# Covering a Helical Face of FrmR: Worked Problems in Binder Design

## The surface being covered

The binder covers a mostly helical face of the transcriptional repressor FrmR, where apolar side chains sit among positively charged ones. Everything reported here, structures and binding effects alike, is computed; nothing has been measured.

Target, FrmR: MDYDRKMKNRVSRIEGQLRGILRMMEEGQDCRDVITQLSAARSAIDRTIGVVVSSNLIDCVKEAEQNGDGQTEELVKEAVNLLVKSR

Starting design, a 68-residue minibinder: SKEEEEELDRALIELADWATDMKEEIAADMAAAGGDGGAAGDDDEDVLEILSTLLSTISSILYRRANR

Predicted starting complex, target first:
């Protein structure tokens, strides 16, 4: 899969979130504030996973429309496993 | 086979339900943040657009399968 600039920026923002959380820990900030920020980072990761899987499936369906019955069934089932059943 | 087709239809519906729930969660987060979040808000809008495209894609697949 070819990852564009927007996708890499989503991951870079998560990296910044994690560095900020480490800074909060070093400063001894309240654990409730740290947990809140960890929860926000986890939500950002979940959304990034959703975008990667969704974009890949959309691209594969476009290819199948051009070339016939490719791997659409396996990809859909794997997407469900990654997004729905692994939560 | 018939069993494989039914499994695919269920998977498509499950994925559509997931995408709908994710869109609602993002919309709720955007409303809680006050709407106009600059770069972060643009990212949320991009995610919503991708999820909408996924739902349209799923709907198209289900429609064509029902009509073959």
């Amino acid at each position: 899969m070819d990852y564009d600039r927007k996708m890499k920026n989503r991951v870079s923002r998560i990296e910044g979130q994690l560095r900020g959380i480490l800074r909060m820990m070093e400063e001894g900030q309240d654990c409730r504030d740290v947990i809140t920020q960890l929860s926000a980072a986890r939500s950002a990761i979940d959304r990034t996973i959703g975008v990667v899987v969704s974009s890949n499936l959309i691209d594969c369906v476009k290819e199948a429309e051009q070339n016939g019955d490719g791997q659409t069934e396996e990809l859909v089932k794997e997407a469900v496993n990654l997004l729905v059943k692994s939560r | 086979s018939k069993e494989e087709e039914e499994e695919l239809d269920r998977a498509l519906i499950e994925l559509a339900d997931w995408a709908t729930d994710m869109k609602e969660e993002i919309a709720a987060d955007m409303a809680a943040a006050g709407g106009d979040g600059g770069a972060a808000g643009d990212d949320d809008e991009d995610v919503l657009e991708i999820l909408s495209t996924l739902l349209s894609t799923i709907s198209s697949i289900l429609y064509r399968r029902a009509n073959r």

Two binder helices meet the target. Along helix 1, L8 and L12 rest against the target's V76, L15 against A79, and W18 against G50, L83 and V84. Further along, I26 lies on the target's R47, which D29 also holds in a salt bridge. Helix 2 begins with acids: D43 pairs with the target's R10 and R13, D44 with R47, and D46 with K6. It continues with V47 and I50 on the target's V51, T53 and L54 on I58, and T57 and I61 on V61, and ends with R64 in a salt bridge to E65.

In each problem, a mutant is built from the parent, the best design so far. The first parent is the starting design.

## The apolar strip and its edges

Problem. A mutant carries L15V in helix 1 and L54E in helix 2. How does it compare with the parent?

Solution. The modelled interaction gets much weaker, so the parent stands. In the parent, L15 rests against the target's A79 and L54 against I58. V15 reaches L83 instead, while E54 leaves I58 and hydrogen-bonds to the target's S54. Nearby, L12 loses V76. A charged side chain is probably a poor substitute for leucine beside apolar I58, though the two replacements cannot be separated.

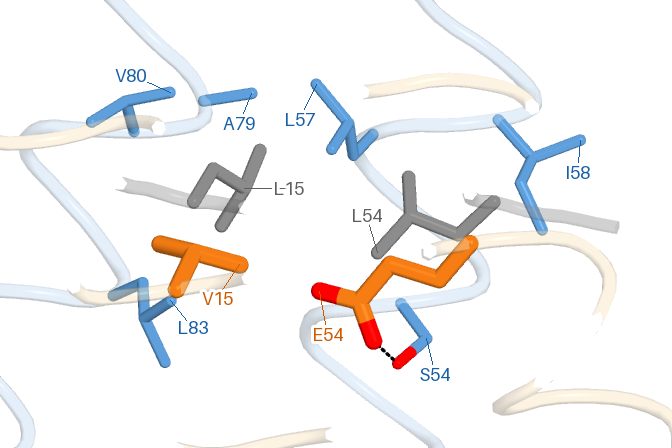
Close-up of L15V and L54E, with the old side chains in gray, the new ones in orange and the target's S54, L57, I58, A79, V80 and L83 in blue. Each close-up shows one of several predicted models, with close polar atoms joined by dashes; some don't hold up in repeat predictions, and the text doesn't count them.

Problem. The next mutant combines L12M and W18F in helix 1 with R64M near the end of helix 2. What is the effect?

Solution. This mutant's modelled interaction is weaker, and the parent is kept. M12 still meets the target's V76. F18 keeps L83 and gains R87 but gives up G50 and V84. M64 has no lasting contact, whereas R64 forms a salt bridge with the target's E65. Losing that charge pairing is a likely cost, but three replacements share the result.

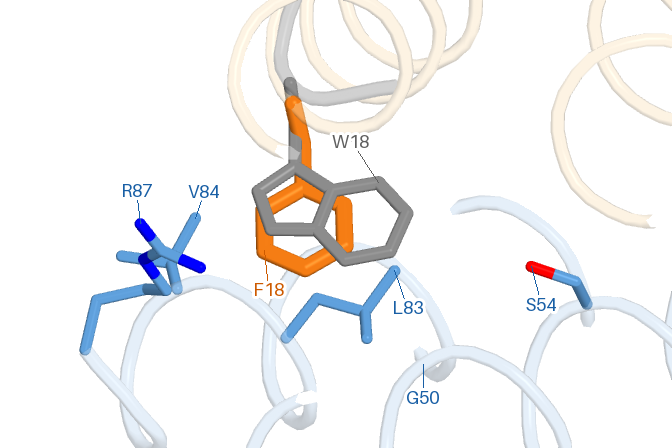
Close-up of W18F, with the target's G50, S54, L83, V84 and R87.

Problem. Now E14D and E25A change helix 1, and I50P changes helix 2. Does the interaction survive?

Solution. It gets much weaker in the model, and the parent remains. There, E14 lightly meets the target's V80, V84 and K85, E25 brushes R47, and I50 rests against V51. The mutant's arrangement is not predicted reliably enough to read new contacts, so they cannot explain the loss. Proline tends to disrupt helices, which makes I50P a reasonable suspect.

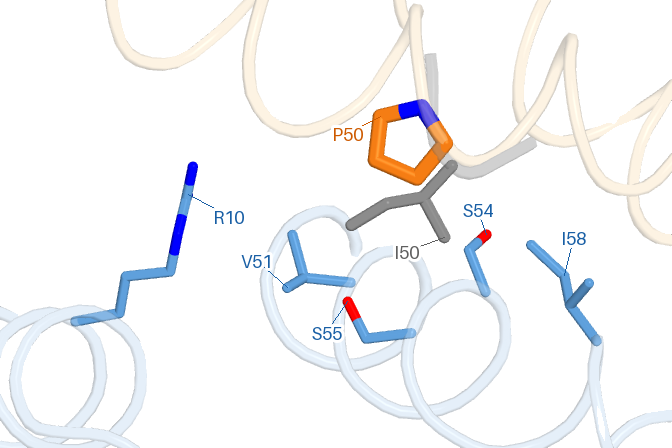
Close-up of I50P, with the target's R10, V51, S54, S55 and I58.

## The V76 to V80 stretch and the basic patch

Problem. A mutant brings together A11L in helix 1 with V47A and T57V in helix 2. Which way does the prediction move?

Solution. The modelled interaction gets stronger, and this mutant becomes the parent. A11 only grazes the target's V76 and V80; L11 settles against K77 and V80. A47 touches R10 and V51 lightly, where V47 sits firmly on V51. V57 keeps the contact with V61. Elsewhere, D46 adds a salt bridge to the target's R10, while E7 loses its own to K77. Valine is perhaps a better match than the more polar threonine for apolar V61, but the gain belongs to the set of three.

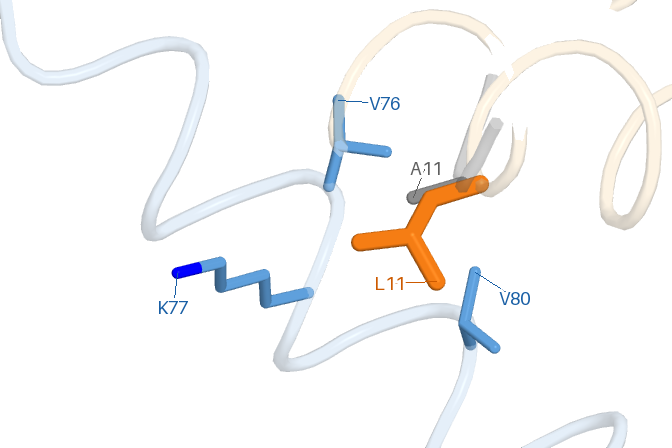
Close-up of A11L, with the target's V76, K77 and V80.

Problem. From this new parent, L15M alters helix 1 and D46L alters helix 2. What follows?

Solution. A much weaker modelled interaction follows, and the parent is unchanged. M15 touches more of the target than L15 does, adding L57 and L83 to V80. D46, however, forms salt bridges with the target's K6 and R10, and L46 merely skims K6. W18 also loses V84. Removing a negative charge that faces two positive ones probably hurts, although L15M may contribute.

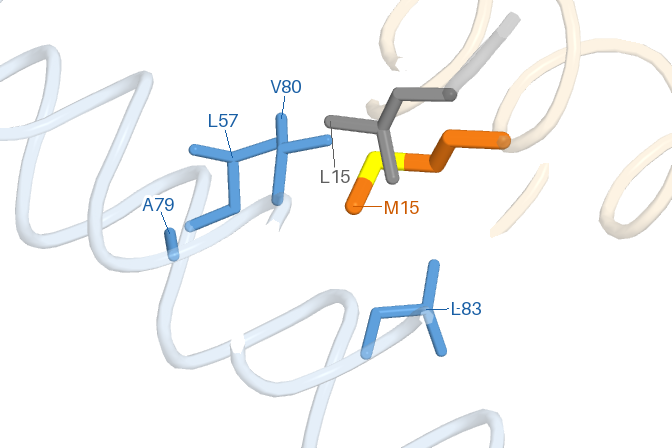
Close-up of L15M, with the target's L57, A79, V80 and L83.

Problem. Position 15 changes again, this time as L15F, together with I61T in helix 2. Is the larger side chain useful here?

Solution. Not in this combination: the modelled interaction gets weaker, and the parent holds. F15 reaches the target's V53, L57, V80 and L83, where L15 meets only V80. T61 grazes V61 alone, while I61 also brushes E65 and T72. Around them, L11 loses K77 and W18 loses V84. Threonine is smaller and more polar than isoleucine, which may cost something beside V61. The longer contact list at position 15 does not explain the drop.

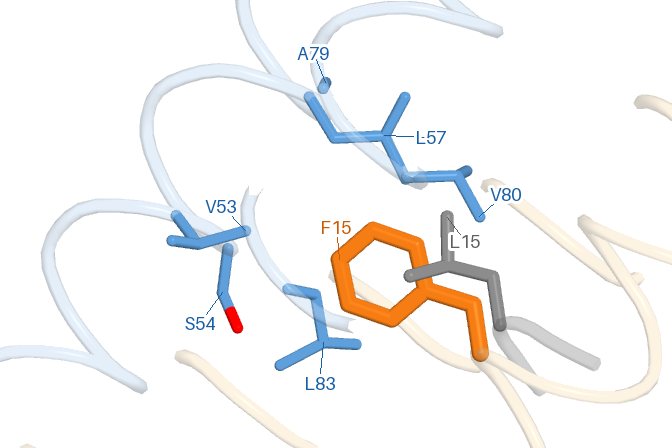
Close-up of L15F, with the target's V53, S54, L57, A79, V80 and L83.

## Around K77, the groove by W18, and S54

Problem. L11A in helix 1 joins D46E and T53S in helix 2. What is the net effect?

Solution. The modelled interaction is essentially unchanged, so the parent stays. A11 only grazes the target's V76 and V80, and S53 only grazes I58, which T53 contacts more firmly. E46 keeps the salt bridge to the target's R10 but loses the one to K6, and it lies near the like-charged D4. In turn, E7 pairs with K77 and V57 gains I58. Keeping a negative charge at position 46 probably helps limit the damage.

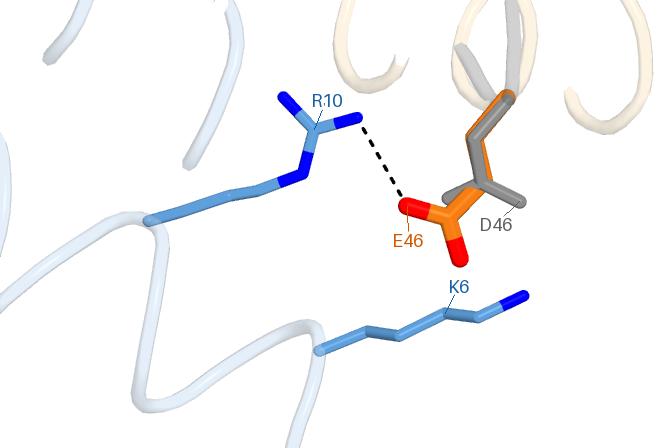
Close-up of D46E, with the target's K6 and R10.

Problem. Two helix 1 residues change in the next mutant: L11Q and W18F. Does either polarity or size tell?

Solution. Neither shows a clear effect, as the modelled interaction holds about level and the parent is retained. Q11 keeps L11's contacts with the target's K77 and V80. F18 keeps L83 and V84 but loses G50, while M22 picks up G50 and R47. Phenylalanine is still apolar and aromatic, which probably suits L83 and V84.

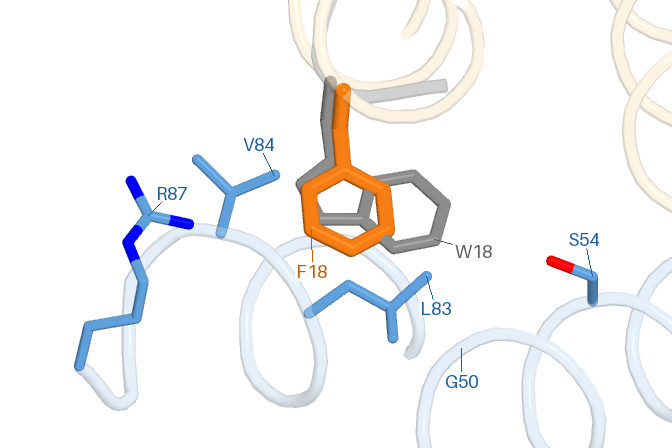
Close-up of W18F, with the target's G50, S54, L83, V84 and R87.

Problem. L8Y sits near the start of helix 1, and I50V in the middle of helix 2. How does this mutant fare?

Solution. Its modelled interaction is stronger, and it becomes the new parent. Y8 meets the same target residues as L8, E73 and V76. V50 rests against the target's S54, whereas I50 only skims V51, S54, S55 and I58. Tyrosine is both aromatic and polar, which may suit a spot shared by an acid and a valine. The contacts change little, so they explain the gain only in part.

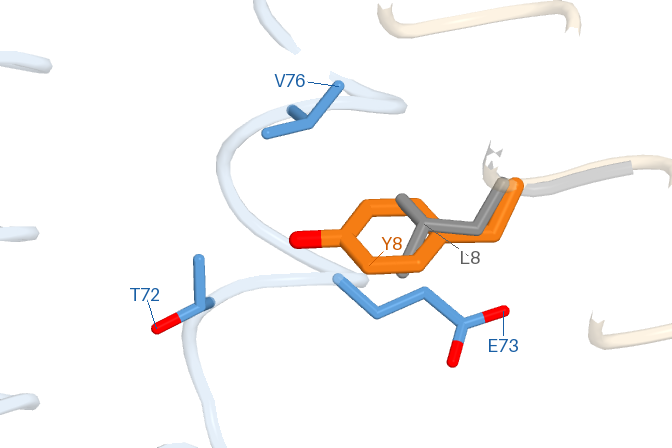
Close-up of L8Y, with the target's T72, E73 and V76.

## The acidic start of helix 2 and the L57–I58 surface

Problem. Three helix 2 replacements arrive together: D43Y, D44E and V50S. What happens to the interaction?

Solution. In the model it gets much weaker, leaving the parent in place. Y43 lies against the target's K6, N9, R10 and R13 and hydrogen-bonds to N9; its backbone keeps D43's hydrogen bond to R10. The salt bridge from D43 to R13 is gone. E44 still pairs with the target's R47, while S50 loses S54. An uncharged tyrosine cannot replace the charge pairing with R13, a likely part of the loss.

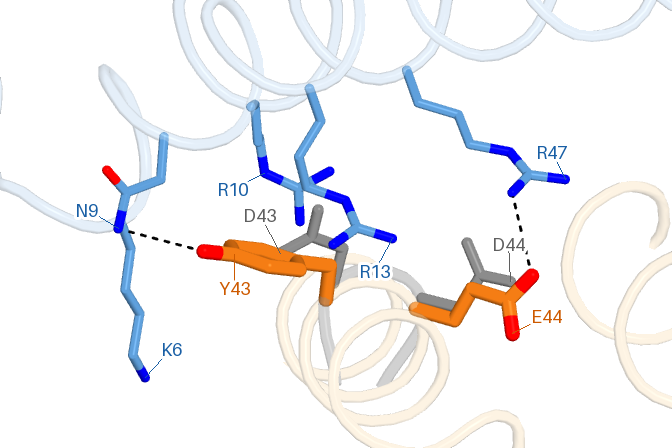
Close-up of D43Y and D44E, with the target's K6, N9, R10, R13 and R47.

Problem. L11I and M22I in helix 1 are paired with L54N in helix 2. Can the interface absorb them?

Solution. The prediction says no: the modelled interaction gets much weaker, and the parent stands. In that parent, L11 lies on the target's K77 and V80, M22 brushes R47, and L54 covers L57 and I58. The mutant's placement is too uncertain to supply contacts that explain the result. Polar asparagine is a doubtful match for L57 and I58.

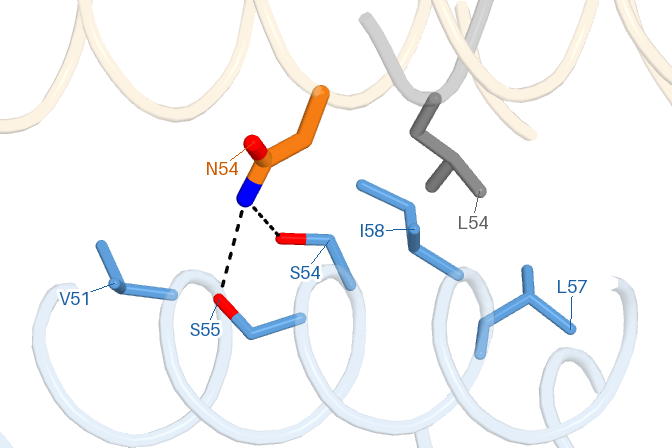
Close-up of L54N, with the target's V51, S54, S55, L57 and I58.

Problem. This mutant has Y8N in helix 1, with D43E and A47G in helix 2. Where does it land?

Solution. Below the parent, which is kept, since the modelled interaction gets weaker. The side chain of N8 hydrogen-bonds to the backbone of the target's E73, but V76 is lost. E43 retains D43's salt bridge to R13 and its backbone hydrogen bond to R10, and its side chain adds one to the backbone of R10. G47 grazes R10 and V51 just as A47 does. Farther off, E14 loses its salt bridge to the target's K85, and L15 loses A79 and V80. Small, polar asparagine probably serves apolar V76 poorly.

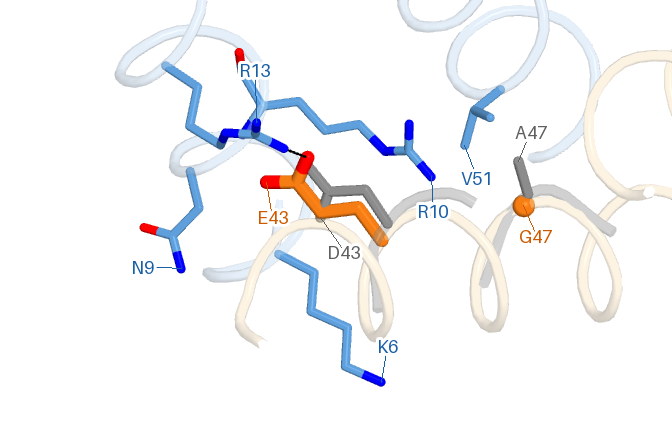
Close-up of D43E and A47G, with the target's K6, N9, R10, R13 and V51.

## The K85 corner, V76, and the middle of helix 2

Problem. E14P and I26H change helix 1, and T53S changes helix 2. What does the model predict?

Solution. A much weaker interaction, with the parent unchanged. The parent's E14 forms a salt bridge with the target's K85, I26 lies on R47, and T53 rests against I58. No trustworthy placement is available for the mutant, so its contacts cannot account for the loss. A proline within helix 1 may well disturb the helix.

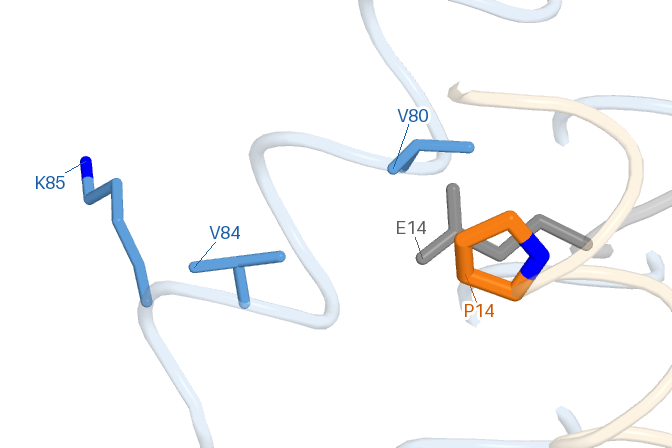
Close-up of E14P, with the target's V80, V84 and K85.

Problem. L12A shortens a helix 1 side chain, while D46E lengthens one in helix 2. Do they balance?

Solution. They do not; the modelled interaction gets weaker and the parent remains. A12 only grazes the target's V76, which L12 covers. E46 keeps R10 but loses its salt bridge to K6, and again sits near D4. Y8 gains a hydrogen bond to the target's T72, while E14 loses K85. Alanine is probably too small to cover V76 well, though D46E may share the blame.

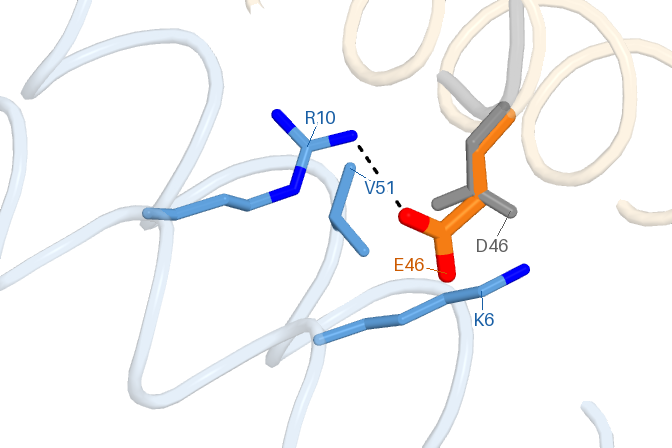
Close-up of D46E, with the target's K6, R10 and V51.

Problem. Consider E14V in helix 1 together with L54I and I61K in helix 2. Is the mutant an advance?

Solution. It is not: the modelled interaction gets weaker, and the parent is retained. V14 grazes the target's V80 and V84 but forms no salt bridge with K85. I54 keeps L57 and I58 and adds S54. K61 lies against the target's V61 and T72 and hydrogen-bonds to T72. Valine has no charge to offer K85, a plausible cost that the new contacts do not offset.

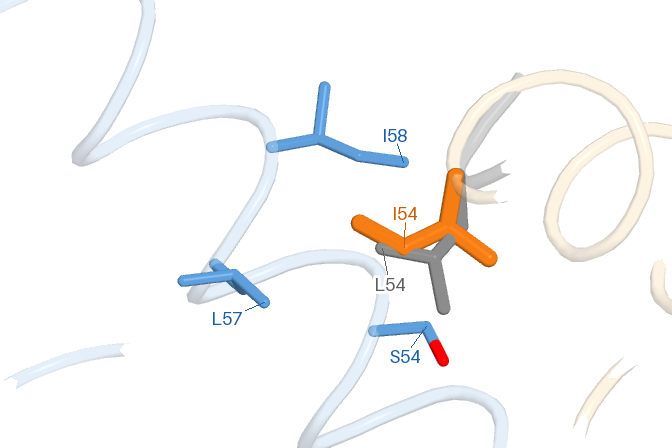
Close-up of L54I, with the target's S54, L57 and I58.

Problem. I26A trims helix 1, and L54T alters helix 2. What is the result?

Solution. The modelled interaction gets much weaker, so the parent carries on. A26 merely grazes the target's R47, which I26 covers. T54 hydrogen-bonds to the target's S54 but abandons L57 and I58. E14 loses K85, L15 loses A79, and W18 exchanges V84 for R87. Threonine's smaller, more polar side chain is probably a poor replacement for leucine at this apolar site.

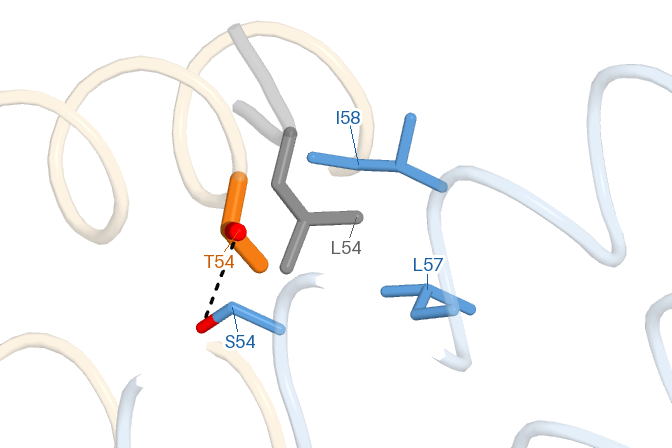
Close-up of L54T, with the target's S54, L57 and I58.

Problem. L11Y enlarges a helix 1 side chain, and G41E adds a charge in helix 2. How does the prediction respond?

Solution. With a much weaker modelled interaction; the parent is kept. Y11 meets the same target residues as L11, K77 and V80, and position 41 has no lasting contact before or after. The changes lie nearby: L12 moves from the target's V76 to V61, L15 loses A79, and V57 loses V61. Tyrosine's bulk may disturb these neighbors, but the contacts do not prove it.

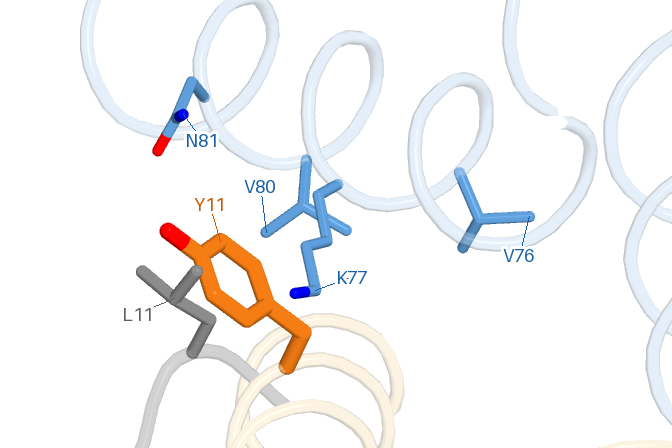
Close-up of L11Y, with the target's V76, K77, V80 and N81.

Problem. L12R, E14Q and M22I all fall in helix 1. What becomes of the interaction?

Solution. It gets much weaker in the model, and the parent stands. There, L12 covers the target's V76, E14 pairs with K85, and M22 brushes R47. The mutant cannot be placed reliably, so no new contacts explain the loss. A charged arginine is an unlikely match for apolar V76.

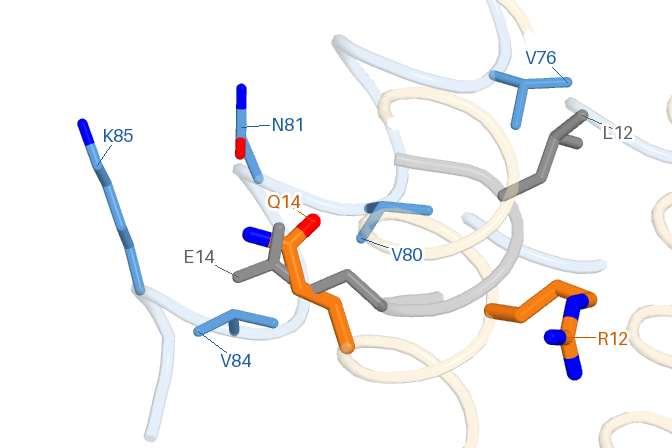
Close-up of L12R and E14Q, with the target's V76, V80, N81, V84 and K85.

## What this surface wants from a binder

The last parent is the best design overall. It carries L8Y, A11L, V47A, I50V and T57V, and its modelled interaction is much stronger than the starting design's.

Final design: SKEEEEEYDRLLIELADWATDMKEEIAADMAAAGGDGGAAGDDDEDALEVLSTLLSVISSILYRRANR

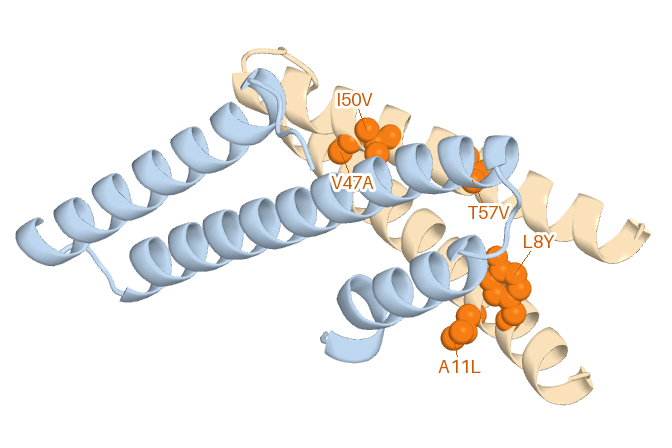
The whole final complex, with the target in pale blue, the binder in pale orange and the side chains that differ from the start as orange spheres.

Every mutant combines replacements, so these lessons describe what the predictions favor, not proven single effects.

Along helix 1, they favor leucine at positions 12 and 15, facing the target's V76 and its A79–V80 stretch; every alternative tried there belongs to a weaker mutant. Position 8 favors tyrosine by E73 and V76. Position 11 is more forgiving: leucine is in the best design, alanine and glutamine appear in mutants that hold level, and isoleucine and tyrosine appear in much weaker ones. Position 18 wants a large aromatic side chain, with tryptophan the safer choice over phenylalanine. Glutamate at 14 suits K85, and isoleucine at 26 covers R47.

At the start of helix 2, the predictions favor acids at 43, 44 and 46, facing the target's R10, R13, R47 and K6. Aspartate is the safest choice; glutamate can keep some of these salt bridges, but its record is mixed. Farther along, leucine at 54 suits L57 and I58, and valine fits at 50 and 57. R64 pairs with E65.

The predictions advise against polar or charged side chains at 54, loss of the negative charge at 14 or 46, and proline within either helix. They also warn that a longer list of contacts at one position does not guarantee a stronger modelled interaction.